Researcher: The target is the GXWXG protein from Candidatus Kentron sp. FW, possibly just one domain of it: MSEKSVANFIEKCLSGDARQEDIDDFVEQWHEGDGGLPLNEYLGMTETEYSLWVTNPETLSIVIDNHRMVRSTIPRPPVSAIEGKGLRVAV

The starting binder is an antibody Fv: VH: DVQLQESGPSLVKPSQTLSLTCSVTGDSVTSGAWSWIRKFPGNRLEYMGFVSRSGSTLYNPSLKSRISITRDTSKNQYYLDLNSVTTEDTATYYCANGELYYWGQGTLVTVSA VL: DIVLTQSPATLSVTPGNSVSLSCRASQSITMDLHWYQQKSHESPRLLIKYTVQLVSGIPSRFSGSGSGTDFTLSINSVETEDFGMYFCQQSYKRPWTFGGGTKLEIK

Modelled complex:
Amino acid sequence: MSEKSVANFIEKCLSGDARQEDIDDFVEQWHEGDGGLPLNEYLGMTETEYSLWVTNPETLSIVIDNHRMVRSTIPRPPVSAIEGKGLRVAV
Amino acid sequence: DVQLQESGPSLVKPSQTLSLTCSVTGDSVTSGAWSWIRKFPGNRLEYMGFVSRSGSTLYNPSLKSRISITRDTSKNQYYLDLNSVTTEDTATYYCANGELYYWGQGTLVTVSA
Amino acid sequence: DIVLTQSPATLSVTPGNSVSLSCRASQSITMDLHWYQQKSHESPRLLIKYTVQLVSGIPSRFSGSGSGTDFTLSINSVETEDFGMYFCQQSYKRPWTFGGGTKLEIK
């Protein structure tokens, strides 16, 4: 229903609120924060994408680009009331 | 650059509270998460819990009602309190950062009558 | 809790030979497996993070592989300084857990 969970690294890259070189900051925040998510979910990556990135960091741009293509072909749900509620973390 | 050092008693009696201090240099205790880990005789390691950057705590459920982790920003220290100890709590206790990359040297705590 | 099972419990090796240490998880942990070395009277030392990433300052004779539930730490041409305990640790799900360890000793 709601998409108002905290945006993950991938989502922020897609919206322009983060750059790919910011990923190390997100990993550091995960280590130092309160979250209970696995790191791949915290970053917004599938297990396959995460394994690719972990094994070869140069694949990060490909991972992000693939999400841009998928996001642009998936219809957005109608905007609901908007913002600002703590709730479950979305993948 | 980050250095961690445990301190506290080496001997605690059963039913008492085990209290340890970790002194942090090279980083602020408020800029990251900080953990306690212990190693039992026989080489079994147990992650005990951490205090986060925001001051929230998360504890291993096996210790939930007995453990408290706190910090003191003015001293750049964080602490372990383990209540109602038994001889099964005899272990070497380590402090470490949130990534478990920086470790203290460890302090052996023996729980004995 | 996620159980990590390390094997063998003890591995005897002549310096110069290569070895592999196994860590098996009770459920998939993706790539979230880390390896530590602990020598007598020392604290644990992080060797490999996220299955494959060699930590700065660790010799290149150490490497890691695997994914999901089966993970391996490999040491190419063991040196005398490598003897000690090796532990795996998962960061996939809280509480974080460690394996029971493998003791690497001189044959």
């Amino acid at each position: 229903m709601s998409e108002k969970s905290v945006a993950n690294f991938i989502e922020k890259c897609l919206s322009g609120d983060a750059r790919q070189e910011d990923i190390d900051d997100f990993v550091e925040q995960w280590h130092e924060g309160d979250g209970g998510l696995p790191l791949n979910e915290y970053l917004g990556m599938t297990e396959t994408e995460y394994s690719l990135w972990v094994t070869n960091p140069e694949t990060l741009s490909i991972v992000i680009d693939n999400h841009r293509m998928v996001r642009s072909t998936i219809p957005r749900p109608p905007v609901s009331a908007i913002e600002g509620k703590g709730l479950r973390v979305a993948v | 650059d980050v250095q961690l050092q445990e301190s506290g008693p080496s001997l605690v009696k059963p039913s008492q509270t085990l209290s340890l201090t970790c002194s942090v240099t090279g980083d602020s205790v408020t800029s990251g998460a900080w953990s306690w880990i212990r190693k039992f005789p026989g080489n079994r390691l147990e992650y005990m819990g951490f205090v986060s950057r925001s001051g929230s705590t998360l504890y291993n459920p096996s210790l939930k009602s007995r453990i408290s982790i706190t910090r003191d920003t003015s001293k750049n220290q964080y602490y372990l309190d383990l209540n109602s100890v038994t001889t099964e709590d005899t272990a070497t206790y380590y402090c470490a950062n949130g990534e478990l990359y920086y470790w203290g040297q460890g302090t052996l705590v023996t729980v004995s009558a | 809790d996620i159980v990590l099972t390390q094997s063998p419990a003890t591995l005897s090796v002549t310096p110069g030979n290569s070895v592999s240490l196994s860590c098996r998880a009770s459920q998939s942990i993706t790539m979230d497996l880390h390896w530590y070395q602990q020598k007598s009277h020392e604290s644990p030392r992080l060797l490999i993070k996220y299955t494959v990433q060699l930590v700065s300052g660790i010799p290149s004779r150490f490497s890691g592989s695997g994914s999901g539930t089966d993970f391996t730490l490999s040491i190419n041409s063991v040196e005398t300084e490598d003897f000690g305990m090796y532990f795996c640790q998962q960061s996939y799900k809280r509480p974080w857990t460690f394996g029971g360890g493998t003791k690497l000793e001189i044959k």

How does it sit on the target?

Modeller: The structures are computed, and every gain, loss or unchanged result is likewise an estimate, not a measurement. H: and L: mark the binder's heavy and light chains, numbered sequentially rather than by an antibody scheme. Residues without a prefix are the target's.

The heavy chain faces an acidic helix end and the loop after it. H:R53 forms a salt bridge and a backbone hydrogen bond with E32, H:A33 rests against E32, H:S52 hydrogen-bonds to D34, and H:E99 lies against H31.

The light chain covers a more hydrophobic surface. L:W96 meets W30, L:Y92 meets P38, and L:Y50 lies on L39 while hydrogen-bonding to H31. Along a neighbouring helix, L:T30 touches E47, L:D32 hydrogen-bonds to Y50, and L:M31 spans Y50, S51 and V54. L:V52 and L:Q53 also engage V54.

Researcher: What does L:T30→S + L:D32→N do in CDR-L1?

Modeller: The pair is predicted to be deleterious. Serine lacks threonine's methyl group, and it gives up the contact with E47, only grazing Y50. Asparagine keeps the hydrogen bond to Y50 but no longer packs against it. Looser packing may explain the decline, though neither mutation can be blamed individually.

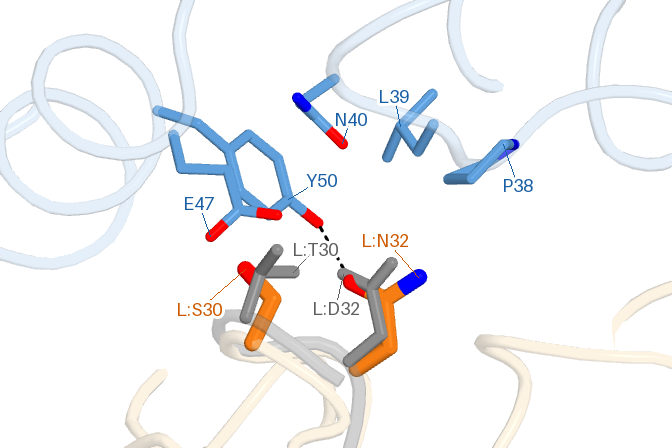
L:T30→S + L:D32→N near the target's E47 and Y50, with old side chains gray, new ones orange and target residues blue. Here and below, any dashes link polar atoms that lie close in one sampled model; the text goes by what most predictions agree on, which may be fewer bonds.

Researcher: And L:D32→Y + L:Y92→W, in CDR-L1 and CDR-L3?

Modeller: This candidate is predicted to be strongly deleterious. The original residues engage Y50 and P38, but with both enlarged, the binder has no reliable placement on the target. Crowding is plausible, although there are no dependable new contacts to confirm it.

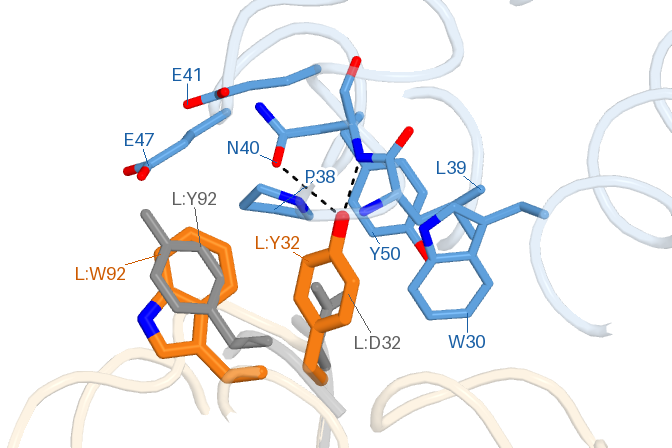
L:D32→Y + L:Y92→W, with the target's W30, P38, L39 and Y50.

Researcher: Suppose the candidate is H:S52→E + L:D32→Y.

Modeller: That too is predicted to be strongly deleterious, and the pose is again uncertain. H:S52 in CDR-H2 originally hydrogen-bonds to D34, so glutamate could set one negative charge against another. The tyrosine also replaces the aspartate that bonds to Y50.

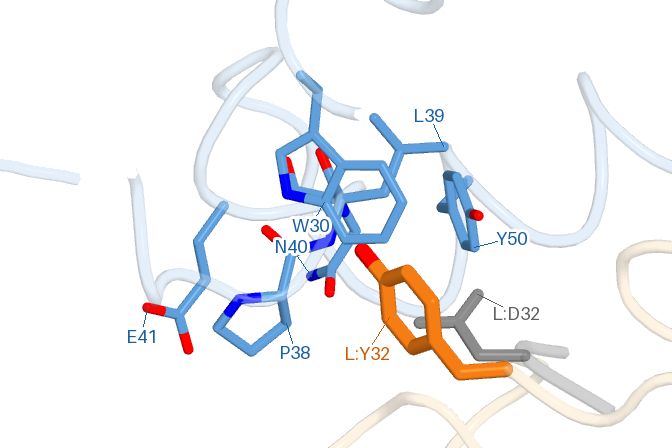
L:D32→Y laid onto the earlier design's pose, near the target's P38, L39 and Y50.

Researcher: How about L:M31→L alone?

Modeller: Leucine is predicted to be deleterious. It still covers S51 and V54 but loses Y50, perhaps because a branched side chain follows the helix less well than flexible methionine. Elsewhere, H:F50 gains packing on E32 and L:R94 bonds to the H31 backbone. However, H:R53 loses its backbone bond and H:E99 comes close to the like-charged E28, so the cost may not be purely local.

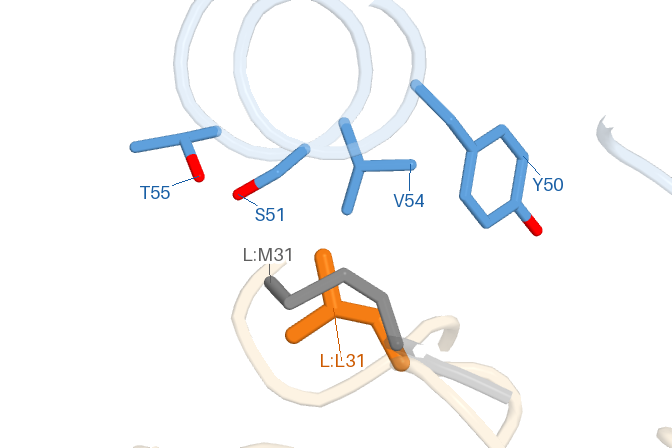
L:M31→L beside the target's Y50, S51 and V54.

Researcher: What about H:G98→D in CDR-H3?

Modeller: It is predicted to be neutral. Glycine and aspartate both only brush H31. H:F50 and H:S52 pick up packing on E32, and H:R53 on E28, while the H:R53 backbone bond disappears. Those shifts may cancel out, and the starting design stays in place.

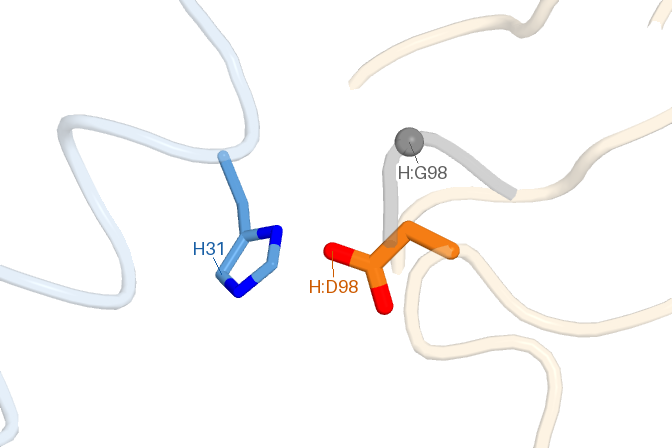
H:G98→D next to the target's H31.

Researcher: How does H:S54→E + L:D32→Y fare?

Modeller: The combination is predicted to be strongly deleterious, with no trustworthy pose. H:S54 in CDR-H2 sits at the edge of D34, where another carboxylate could be repelled. Every candidate containing L:D32→Y has lost its pose, which casts suspicion on that tyrosine, though it never appears alone.

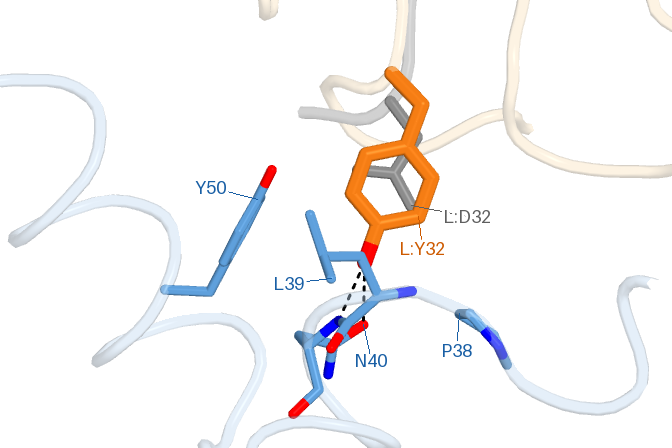
L:D32→Y near the target's P38, L39, N40 and Y50.

Researcher: What happens with H:G32→P + H:S56→R, in CDR-H1 and CDR-H2?

Modeller: Together they are predicted to be beneficial, and this becomes the best design so far. Where glycine hardly reaches E32, proline lies against E28, H31 and E32, and its ring may also stiffen the loop. H:S56 only skims D34, and arginine stays peripheral near E32, G33 and D34, although its charge suits that acidic patch.

H:F50 and H:S52 now pack on E32. H:A33 loses that contact, H:R53 loses its backbone bond, and L:Y50 no longer bonds to H31. Proline makes the more visible difference, but the credit belongs to the pair.

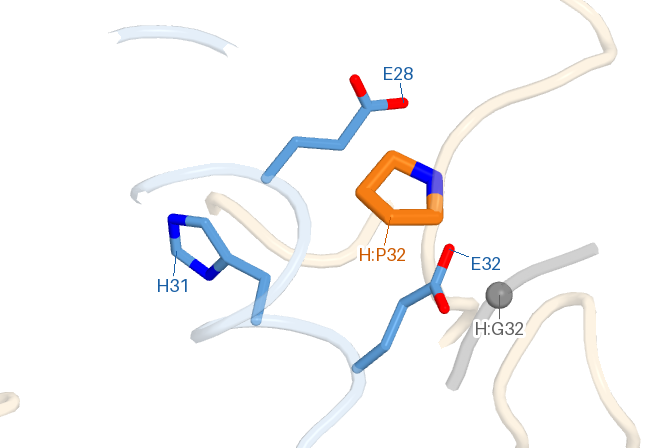
H:G32→P with the target's E28, H31 and E32.

Researcher: On that background, what does H:P32→A + L:V52→N do?

Modeller: It is predicted to be strongly deleterious. No reliable pose emerges. Alanine removes the ring lying on E28, H31 and E32, while asparagine puts a polar amide where CDR-L2 has a hydrophobic contact with V54. Either change could be responsible.

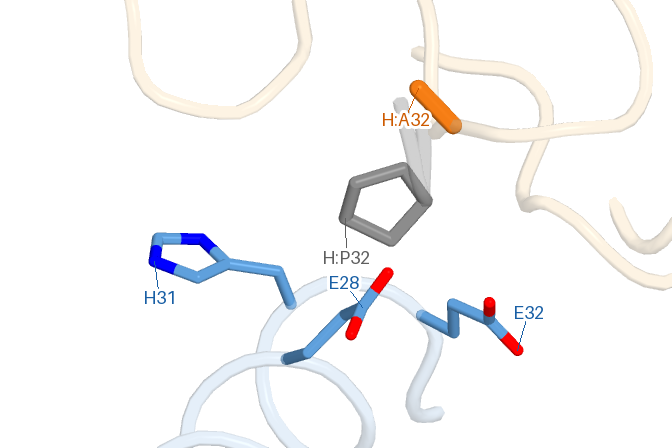
H:P32→A laid onto the earlier design's pose, beside the target's E28, H31 and E32.

Researcher: And H:P32→T + L:S91→Y?

Modeller: These mutations are predicted to be deleterious. Threonine holds no consistent contact in proline's place. In CDR-L3, tyrosine packs against H31, whereas serine only grazes W30. H:R53 gains a backbone hydrogen bond to E32, but H:S52 stops packing there. The new contacts apparently fail to make up for the lost ones.

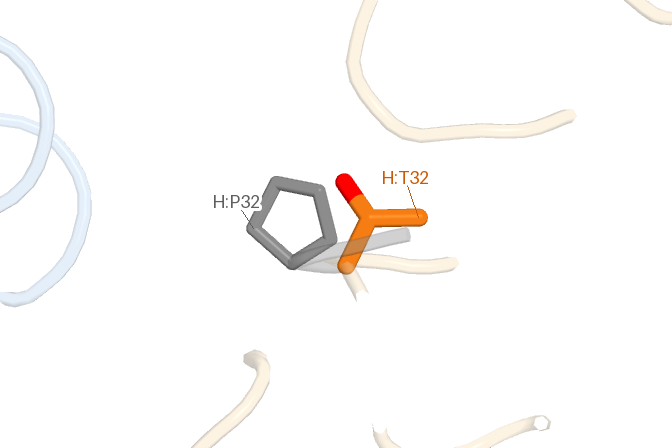
H:P32→T, with the old binder laid onto the new pose.

Researcher: What does reversing a CDR-H3 charge with H:E99→R do?

Modeller: The reversal is predicted to be neutral, so it is not carried forward. Arginine lies against H31 just as glutamate does, without forming a salt bridge. Meanwhile, H:R53 loses a salt bridge to E28 that the best design so far has. Here, a complementary charge alone seems insufficient.

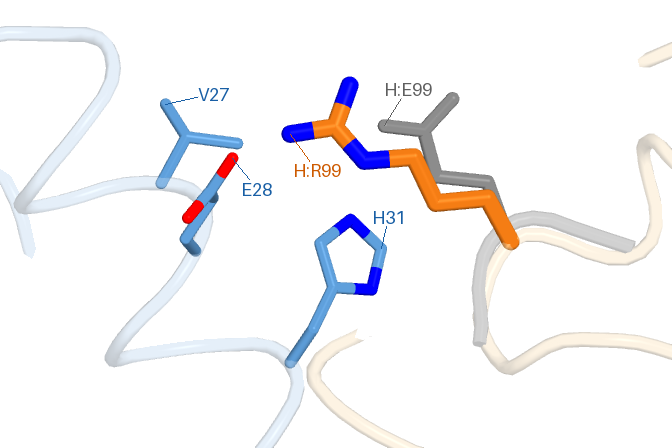
H:E99→R near the target's V27, E28 and H31.

Researcher: How about H:P32→Y + L:R94→N?

Modeller: That candidate is predicted to be strongly deleterious. Tyrosine keeps none of proline's contacts steadily, and asparagine in CDR-L3 loses even arginine's light touch on H31 and G35. The H:F50 packing on E32 and the H:R53 bridge to E28 go too. Small, polar and aromatic replacements all accompany declines, suggesting that proline's shape matters, though each comes with another mutation.

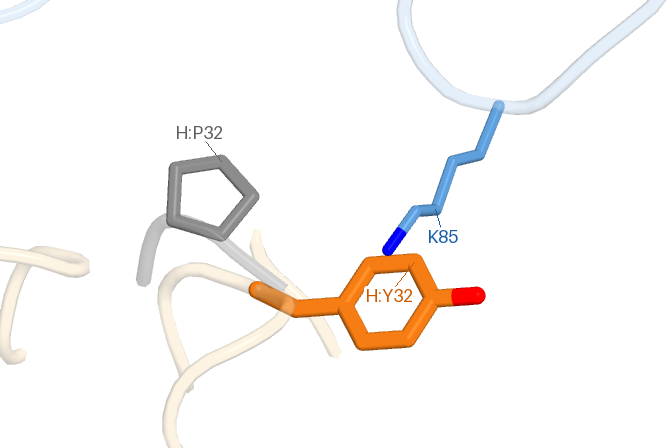
H:P32→Y, with the old binder laid onto the new pose and the target's K85 drawn.

Researcher: What about L:W96→F in CDR-L3?

Modeller: This single mutation is predicted to be beneficial, and it joins the best design so far. Both rings pack against W30, and the only other change is that H:R53 stops packing on E32. The smaller ring may fit more comfortably, but the contacts do not explain the gain.

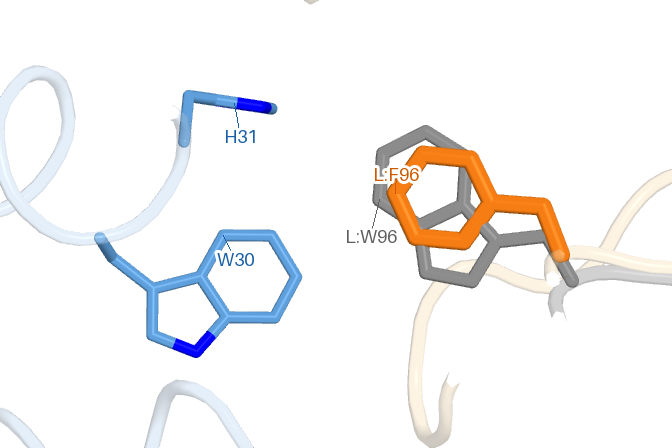
L:W96→F beside the target's W30 and H31.

Researcher: And H:S52→N + H:E99→R on top of that?

Modeller: The pair is predicted to be beneficial, and both mutations are kept. Asparagine preserves serine's packing on E32 and adds a hydrogen bond to its backbone. Arginine retains the H31 contact, forms salt bridges with D24 and E28, and bonds to the D24 backbone. L:F96 now reaches H31 as well.

Since H:E99→R is neutral in the earlier setting, its value may depend on H:N52, L:F96 or both. Asparagine could also supply much of the gain itself.

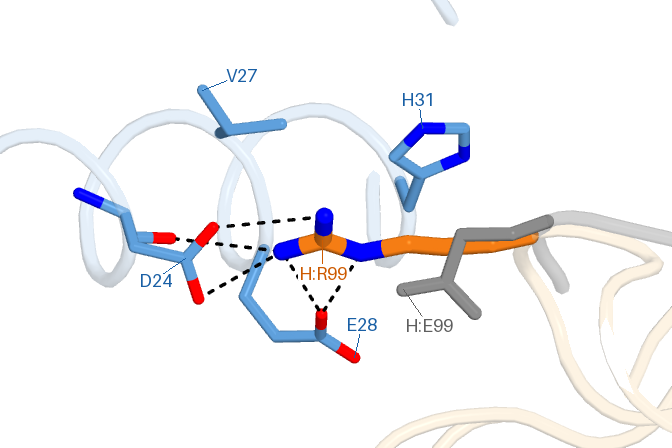
H:E99→R with the target's D24, V27, E28 and H31.

Researcher: What does H:R53→H do in CDR-H2?

Modeller: Histidine is predicted to be neutral and is not adopted. It exchanges the salt bridge with E32 for a hydrogen bond, suggesting that a polar partner suffices there without a full positive charge.

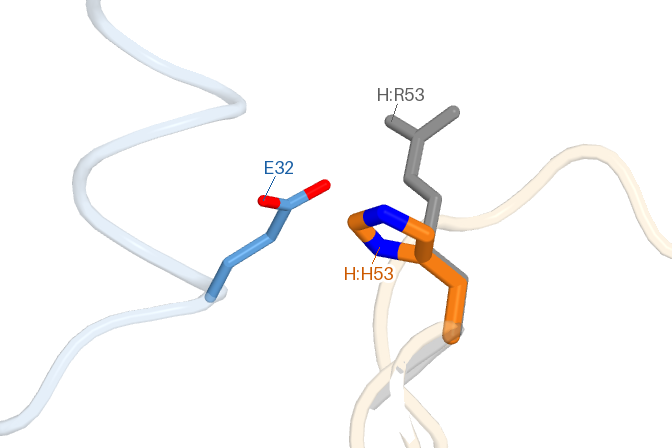
H:R53→H next to the target's E32.

Researcher: And L:T30→Y + L:M31→Q?

Modeller: They are predicted to be strongly deleterious. Tyrosine keeps E47 but trades threonine's contact with Y50 for N40. Glutamine still covers S51 and V54 and adds a hydrogen bond to S51, yet L:V52 loses its hold on V54. Weaker hydrophobic packing may contribute, but these modest changes do not fully explain so large a drop.

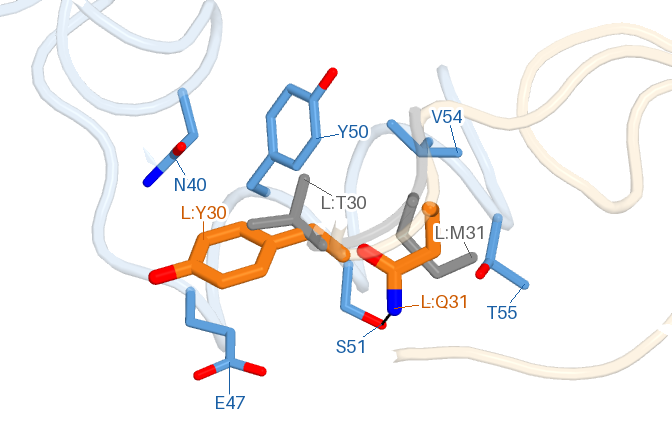
L:T30→Y + L:M31→Q near the target's N40, E47, Y50, S51 and V54.

Researcher: Which design is best overall?

Modeller: It carries H:G32→P + H:S52→N + H:S56→R + H:E99→R + L:W96→F. It is predicted to be far better than the start, with a confidently modelled interface. Its sequence is: VH: DVQLQESGPSLVKPSQTLSLTCSVTGDSVTSPAWSWIRKFPGNRLEYMGFVNRSGRTLYNPSLKSRISITRDTSKNQYYLDLNSVTTEDTATYYCANGRLYYWGQGTLVTVSA VL: DIVLTQSPATLSVTPGNSVSLSCRASQSITMDLHWYQQKSHESPRLLIKYTVQLVSGIPSRFSGSGSGTDFTLSINSVETEDFGMYFCQQSYKRPFTFGGGTKLEIK

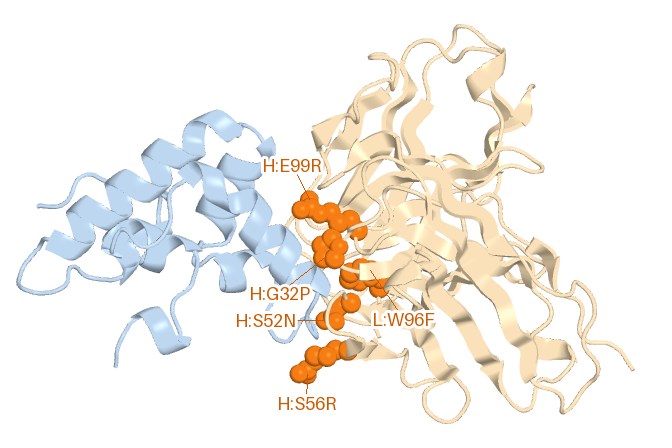
The whole final complex, with the target pale blue, the binder pale orange and side chains that differ from the start as orange spheres.

Researcher: What does this target want from a binder?

Modeller: Along the acidic helix, the predictions favor compact packing surrounded by hydrogen-bond donors and well-placed positive charge. H:P32 lies on E28 and E32, H:F50 and H:N52 enclose E32, and H:R99 reaches D24 and E28. Arginine or histidine serves at H:53. Around the adjoining loop, H:L58 rests on D34 and L:R94 bonds to the H31 and G33 backbone.

Over W30 and H31, they favor phenylalanine rather than tryptophan at L:96. The other light-chain contacts are best preserved: L:T30 and L:D32 at Y50, L:Y92 on P38, and L:M31, L:Y50 and L:V52 around V54, with L:Q53 bonding to its backbone.

They disfavor leucine at L:31. With less certainty, because the mutations come in pairs, they also argue against replacing H:P32, adding tyrosine at L:30 or L:32, putting polar side chains against V54, and placing glutamate near D34.